# Editing an antibody against a DUF2187 protein

The target is a DUF2187 domain-containing protein from Bacillota.

Target sequence: MGQIVEFTMEREGLVKEGDRVELKEDCASTMSGQMYYYTIKDAIAMSSNLKRPLKKLSGTVIKVEPQISIYMVSVEIDEE

Starting antibody Fv, numbered sequentially along each chain: VH: QVQLQESGPGLVKPSETLSLTCTVSGFSVSDYNLHWVRQAPGKGLEWLGVINYKGKTAYNTPFTSRLTISVDTSKNQFSLKLSSVTAADTAVYYCARYQDLALDHWGQGTLVTVSS VL: EIVLTQSPDFQSVTPKEKVTITCRASQSGDYIMHWYQQKPDQSPKLLIKHVSELESGIPSRFSGSGSGTDFTLTINSLEAEDAATYYCQQQYYDVITFGQGTKLEIK

In silico complex, binder last:
Amino acid sequence: MGQIVEFTMEREGLVKEGDRVELKEDCASTMSGQMYYYTIKDAIAMSSNLKRPLKKLSGTVIKVEPQISIYMVSVEIDEE
Amino acid sequence: QVQLQESGPGLVKPSETLSLTCTVSGFSVSDYNLHWVRQAPGKGLEWLGVINYKGKTAYNTPFTSRLTISVDTSKNQFSLKLSSVTAADTAVYYCARYQDLALDHWGQGTLVTVSS
Amino acid sequence: EIVLTQSPDFQSVTPKEKVTITCRASQSGDYIMHWYQQKPDQSPKLLIKHVSELESGIPSRFSGSGSGTDFTLTINSLEAEDAATYYCQQQYYDVITFGQGTKLEIK
């Protein structure tokens, strides 16, 4: 079972359950170490920051949960 | 050129309804999530709520019973009504656009004073 | 119910020096964090989005960092025009919260 990463998505319908997605990684050097955050390509969807980089930049959307004004997306990252 | 401008009465009596309008240009109100934020004199920023591009609204918890945010697509405007105001509602009120998960453009702000 | 606590509330600073402002969230979690600059008598201006990404037109002396509950805004060589109040802001689900602000004044 791959790591599950949560994304905040601005608009409905940019991805749906079962979709295969590719991620863009961004990182920054800080006084306390490296941090990493991810966006879903072709969607306005961004993950929270991670202390360790993902080993794969692709995965499957396993849940899209509407909130009131935004959408929470869960992606299961592919295993090596 | 993305622009937002607040307008409305600068003075409101206690217990009455504060009503503000944000007029936008350079984009359509129906295409973005649109927010209201206020700032009491000498204090920090306080988020009030949002109307999303589909017309759904979410409000900050203290305001859920008093706040209404609405949109008028034909005028390219969105509005704020805050009922039963007190002196604690005296603040500069800002409208702002949500893009890339951030408030990327803000209006100039308008001061509303609640006073007898 | 996430509270953002900035430190310091106020700092008198000397031009050319490095300034660091911190923002701490009250709960452990993964947050999307932004920073805004508000100069006297002006509206807030988006400075840094997504923790560390400079908004277009923002000078490279500004940088953002952090993870978990601890976030920082750094001005590597302060300019007089940087005298302003700085706010961190997070979003968790539908709810947006701002820090209380950090005011920088030139000494």

All structures and binding outcomes here are computational estimates, and none has been measured.

## 1. What does VH Lys56Val/Asp100Lys with VL Tyr93Asp/Asp94Trp do?

VH Lys56 grazes target Ile68, and the VH Asp100 backbone hydrogen-bonds to target Glu10. VL Tyr93 rests against target Gln67 and Met72, while VL Asp94 hydrogen-bonds to the target's Ile68–Ile70 loop.

Prediction: Affinity is expected to fall, so the starting design remains the parent. The mutant has no reliable modelled pose, though losing VL Asp94's hydrogen bonds is a plausible cost.

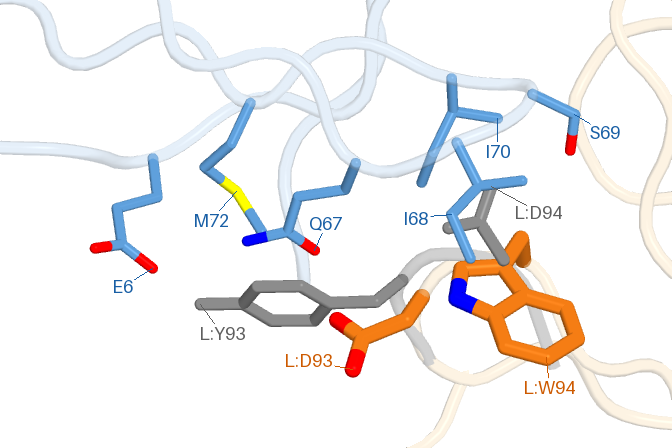
VL Tyr93Asp/Asp94Trp beside target Gln67–Ile70 and Met72, with old side chains gray, new ones orange and target residues blue. Each close-up shows one of several predicted models, with close polar atoms joined by dashes; only those that persist from model to model count as bonds in the text.

## 2. How does VH Asn33Tyr/Lys54Asn/Leu101Tyr with VL Ile32Phe fare?

VH Lys54 forms a salt bridge with target Glu12, and VH Leu101 nestles against target Thr8, Glu10 and Met46. VH Asn33 and VL Ile32 make only glancing contact.

Prediction: This mutant is expected to reduce affinity sharply. No dependable complex emerges, perhaps because the added rings crowd the interface.

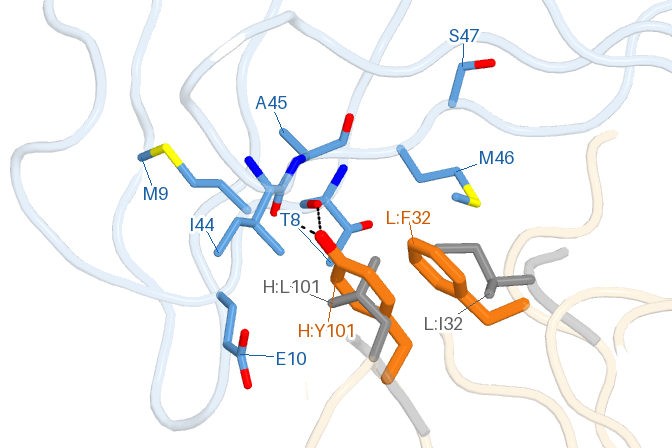
VH Leu101Tyr and VL Ile32Phe near target Thr8, Glu10 and Met46.

## 3. What comes of VH Tyr53Asp/Lys56Val/Ala58Tyr/Gln99Tyr?

VH Tyr53 contacts target Arg11 and hydrogen-bonds to the target's Glu12 backbone. VH Ala58 touches target Ile68, as VH Lys56 faintly does, and VH Gln99 brushes target Glu10 and Arg11.

Prediction: The edits are predicted to be neutral and are not kept. VH Val56 and Tyr58 meet target Ile68, and VH Tyr99 reaches target Ile44, but VH Asp53 lacks the hydrogen bond. Gains and losses may cancel.

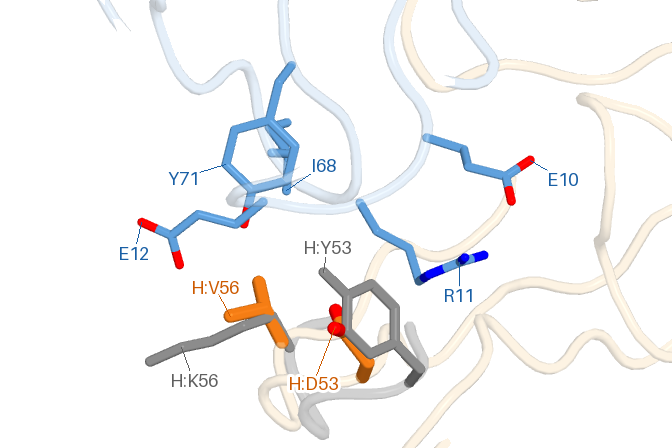
VH Tyr53Asp/Lys56Val with target Arg11, Glu12 and Ile68.

## 4. What does VH Tyr98Phe change?

VH Tyr98, in CDR-H3, lies against target Glu10. The edit removes only its hydroxyl.

Prediction: Predicted affinity rises sharply, and this mutant becomes the parent. The ring now touches target Ile70 as well as Glu10, probably because a nonpolar tip suits the isoleucine better than a hydroxyl does.

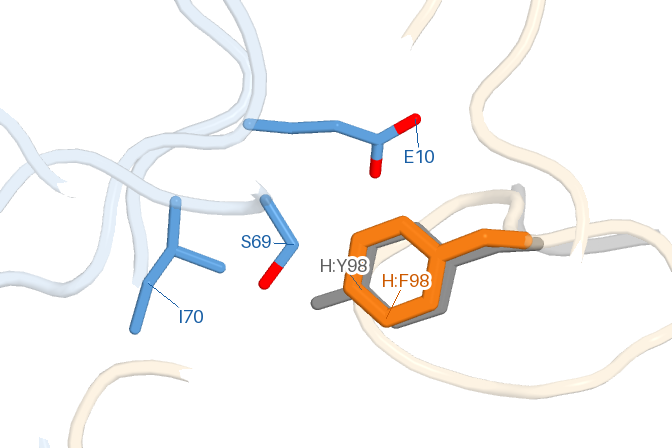
VH Tyr98Phe with target Glu10, Ser69 and Ile70.

## 5. How does VL Ile96Trp fare?

VL Ile96, in CDR-L3, has no consistent contact with the target.

Prediction: The edit is predicted to be deleterious. The tryptophan only skims target Ser69, while VH Asn52 and Lys56 lose their packing against target Ile68. Its bulk may shift that target loop.

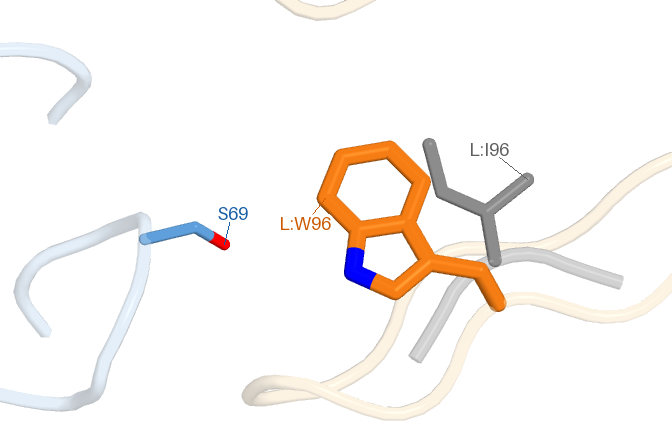
VL Ile96Trp beside target Ser69.

## 6. What happens with VL Asp30Ser?

In the parent, VL Asp30 of CDR-L1 just brushes target Ser48.

Prediction: Predicted affinity holds steady, and the parent stays. The serine hydrogen-bonds to target Glu6, but VL Ile32 loses its packing against target Ser47 and Ser48, which may offset the gain.

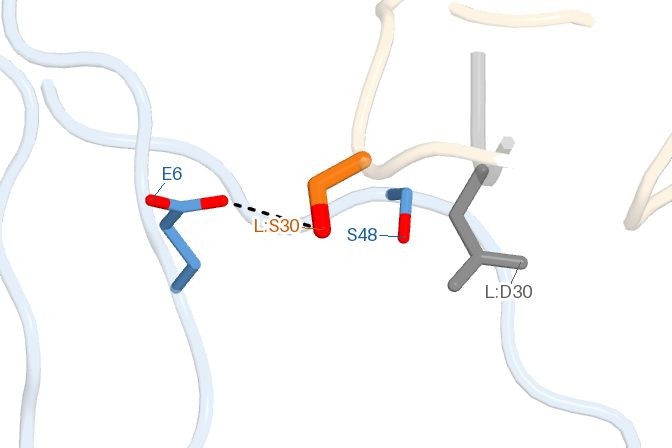
VL Asp30Ser with target Glu6 and Ser48.

## 7. What does VH Asp104Ala with VL Asp30Ser/Ile32Leu/Ile96Trp do?

VL Ile32 sits against target Ser47 and Ser48, and VL Asp30 grazes the latter. Neither VH Asp104 nor VL Ile96 makes lasting contact.

Prediction: The combination is expected to enhance affinity and becomes the parent. VL Ser30 hydrogen-bonds to target Glu6, VL Trp96 does so to target Ser69, and VL Leu32 meets target Thr8 and Met46. VH Leu101 adds target Ile44 and Ala45, while VH Ala104 stays out of contact. Neither VL Ser30 nor Trp96 helps alone, so the edits may cooperate, though none can be credited individually.

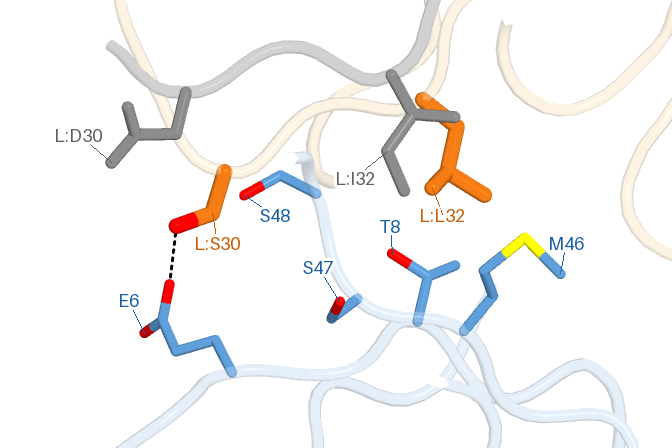
VL Asp30Ser/Ile32Leu with target Glu6, Thr8 and Met46–Ser48.

## 8. What comes of VH Ala104Asp with VL Ser30Ile/Val95Tyr/Trp96Ile?

VL Ser30 and Trp96 hydrogen-bond to target Glu6 and Ser69, respectively. VH Ala104 and VL Val95 lack regular target partners.

Prediction: Predicted affinity falls steeply. VL Ile30 still touches target Glu6, but the other new residues make no stable contact. The missing hydrogen bonds probably contribute.

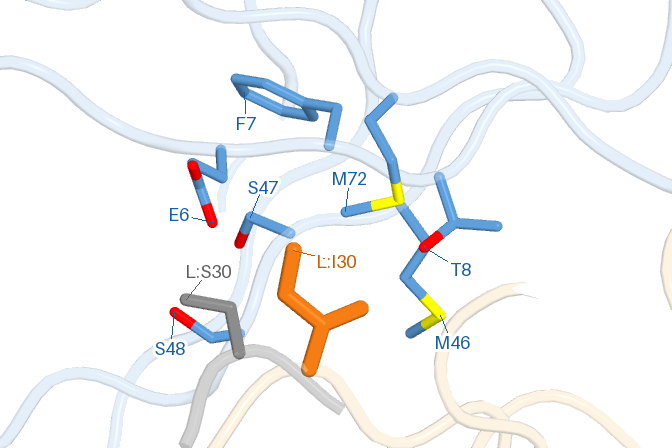
VL Ser30Ile near target Glu6, Thr8 and Ser48.

## 9. What does VL Gly29Thr change?

VL Gly29, in CDR-L1, lightly touches target Ser48.

Prediction: The edit is expected to reduce affinity. The threonine grazes target Asn49, while VL Ser30 loses target Glu6 and VH Leu101 loses target Thr8. Glycine may permit a loop shape that branched threonine resists.

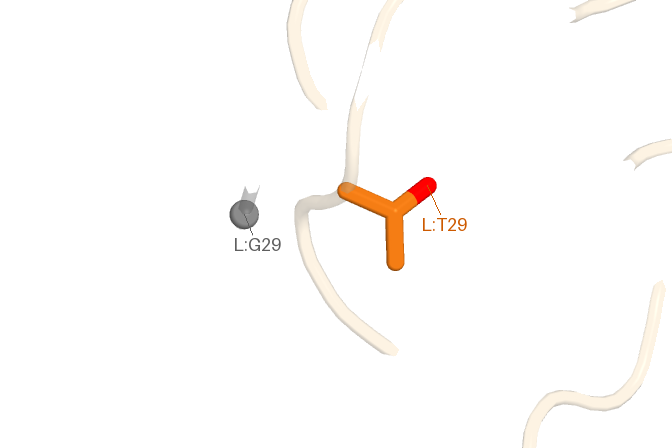
VL Gly29Thr, with no target residue near enough to draw.

## 10. How does VH Tyr32Phe/Asp100Thr with VL Ser30Lys/Asp94Glu fare?

VH Tyr32 skims target Arg11, and VH Asp100 bonds through its backbone to target Glu10 despite their like charges. VL Ser30 bonds to target Glu6, and VL Asp94 engages target Gln67–Ser69.

Prediction: This mutant is predicted to be deleterious. Yet VH Thr100 removes the charge conflict, VL Lys30 forms a salt bridge with target Glu6, and VL Glu94 retains the loop hydrogen bonds. Losses elsewhere, including VL Leu32's contact with target Met46, may outweigh the gains.

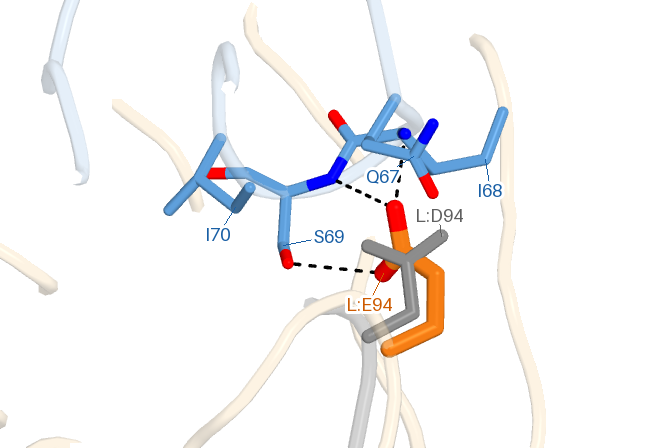
VL Asp94Glu beside target Gln67–Ile70.

## 11. What does VH Asp31Glu/Asn52Val/Leu101Trp with VL Tyr93His do?

VH Asp31 and Asn52 hydrogen-bond to target Arg11 and Ile68, respectively. VH Leu101 fits among target Thr8, Glu10 and Ile44–Met46, and VL Tyr93 contacts target Gln67, Ser69 and Met72.

Prediction: A large fall in affinity is expected. The mutant cannot be placed reliably; tryptophan may be too big for the leucine's site, though the other edits could matter too.

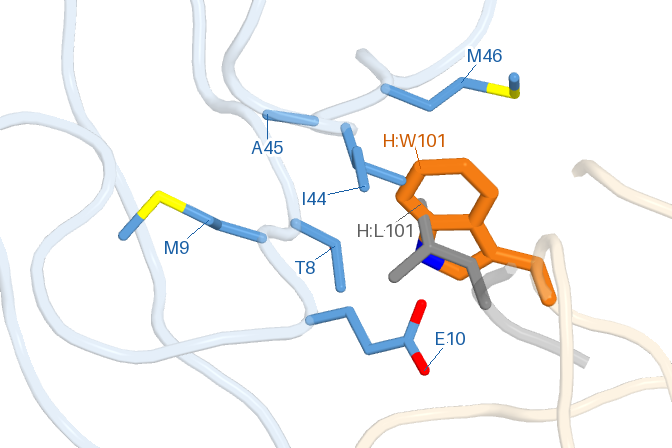
VH Leu101Trp with target Thr8–Glu10 and Ile44–Met46.

## 12. What happens with VL Gln91Phe?

VL Gln91, in CDR-L3, leans on target Ile70.

Prediction: Predicted affinity falls. The ring touches target Thr8 and Ile70, while VL Ser30 loses packing against target Glu6. These contacts do not clearly explain the drop.

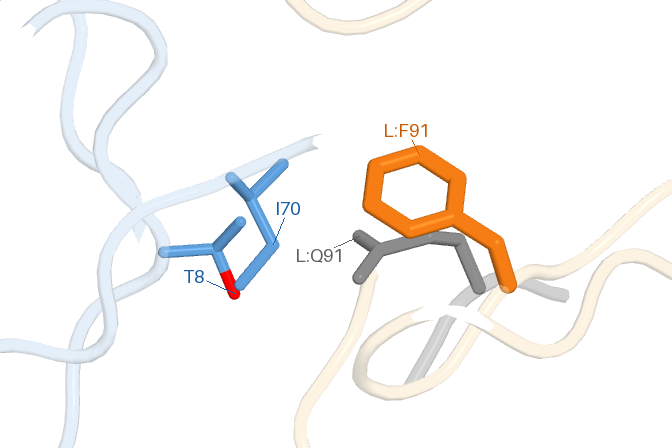
VL Gln91Phe with target Thr8 and Ile70.

## 13. What comes of VH Asn33Ser with VL Ser30Ile/Leu32Gly/Tyr93Gly?

VH Asn33 hydrogen-bonds to target Ser69, and VL Ser30 to target Glu6. VL Leu32 covers target Thr8 and Met46, and VL Tyr93 covers target Gln67 and Met72.

Prediction: The set is predicted to be strongly deleterious. The new residues make faint contact at most, so lost packing and hydrogen bonds likely share the blame.

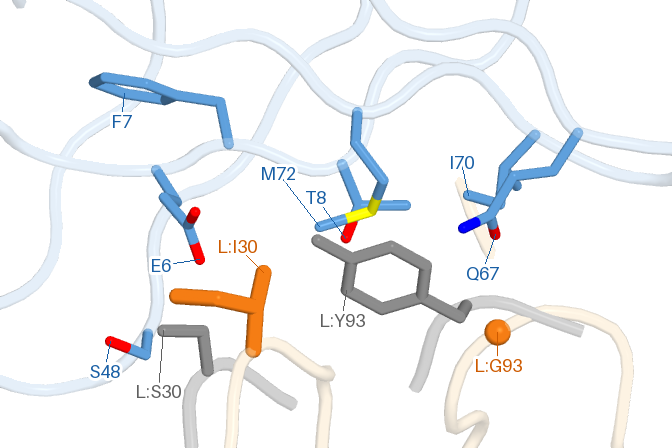
VL Ser30Ile/Tyr93Gly with target Glu6, Ser48, Gln67 and Met72.

## 14. What does VL Tyr93Arg change?

VL Tyr93, in CDR-L3, lies across target Gln67 and Met72, its backbone bonded to target Ser69.

Prediction: The edit is predicted to be neutral and is not kept. Arginine preserves those contacts and adds salt bridges to target Glu6 and Glu65. VL Ser30 loses target Glu6, however, suggesting an even trade.

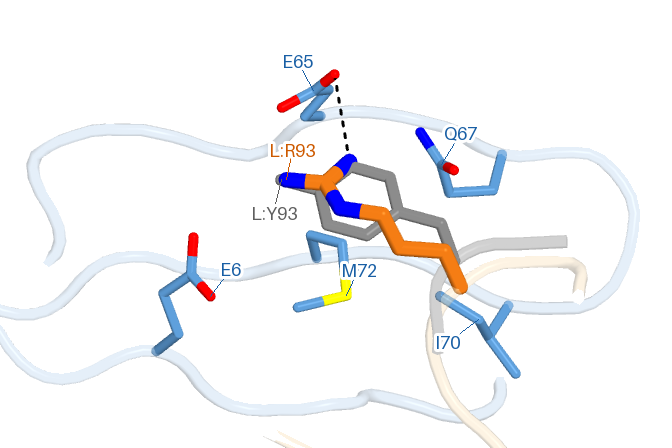
VL Tyr93Arg with target Glu6, Glu65, Gln67 and Met72.

## 15. How does VH Asn33Thr fare?

VH Asn33, in CDR-H1, hydrogen-bonds to the backbone of target Ser69.

Prediction: Threonine is expected to reduce affinity. It makes no stable contact, and VL Tyr93 and Trp96 also lose hydrogen bonds to target Ser69. Asparagine's longer reach may position that loop for both chains.

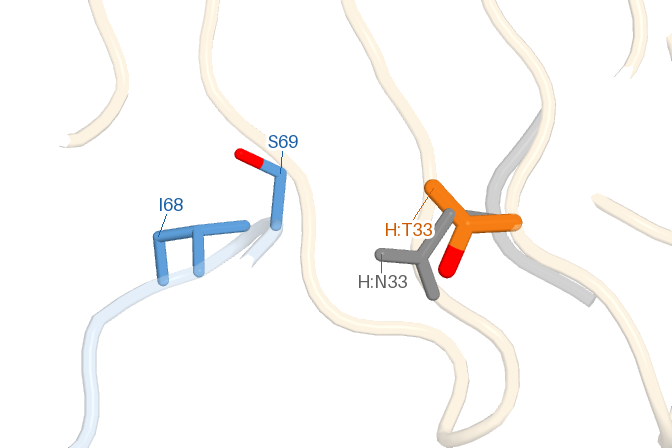
VH Asn33Thr with target Ile68 and Ser69.

## What this target wants

The best design carries VH Tyr98Phe/Asp104Ala and VL Asp30Ser/Ile32Leu/Ile96Trp, with predicted affinity far above the starting design's.

Final sequence: VH: QVQLQESGPGLVKPSETLSLTCTVSGFSVSDYNLHWVRQAPGKGLEWLGVINYKGKTAYNTPFTSRLTISVDTSKNQFSLKLSSVTAADTAVYYCARFQDLALAHWGQGTLVTVSS VL: EIVLTQSPDFQSVTPKEKVTITCRASQSGSYLMHWYQQKPDQSPKLLIKHVSELESGIPSRFSGSGSGTDFTLTINSLEAEDAATYYCQQQYYDVWTFGQGTKLEIK

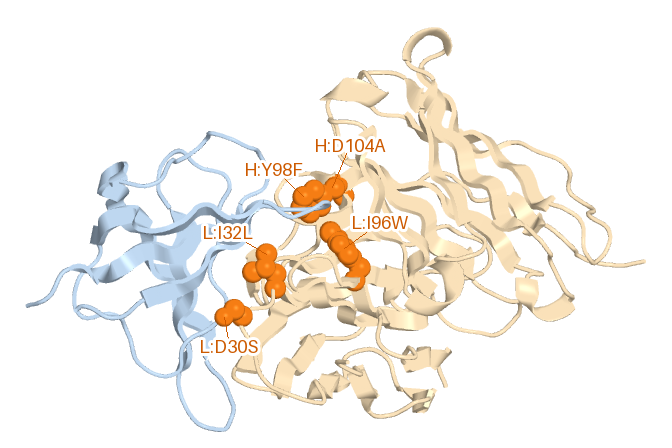
The final complex, with the target pale blue, the binder pale orange and changed side chains as orange spheres.

The predictions favor a nonpolar CDR-H3 core: VH Phe98, the clearest single gain, against target Glu10 and Ile70, and VH Leu101 against target Thr8, Glu10 and Ile44–Met46. VL Leu32 extends this packing.

Around the core, they favor hydrogen-bond partners: VH Asn33, VL Asp94 and, in the final combination, VL Trp96 for target Ser69, plus VL Ser30 for target Glu6. VH Lys54 pairs with target Glu12. VL position 93 accepts tyrosine or arginine, both able to span target Gln67 and Met72.

They disfavor threonine at VH 33 or VL 29 and phenylalanine at VL 91. Combined mutants also argue, less certainly, against aromatics at VH 101, isoleucine at VL 30 and glycine at VL 32 or 93. Added salt bridges bring no predicted gain in mutants that also lose existing contacts.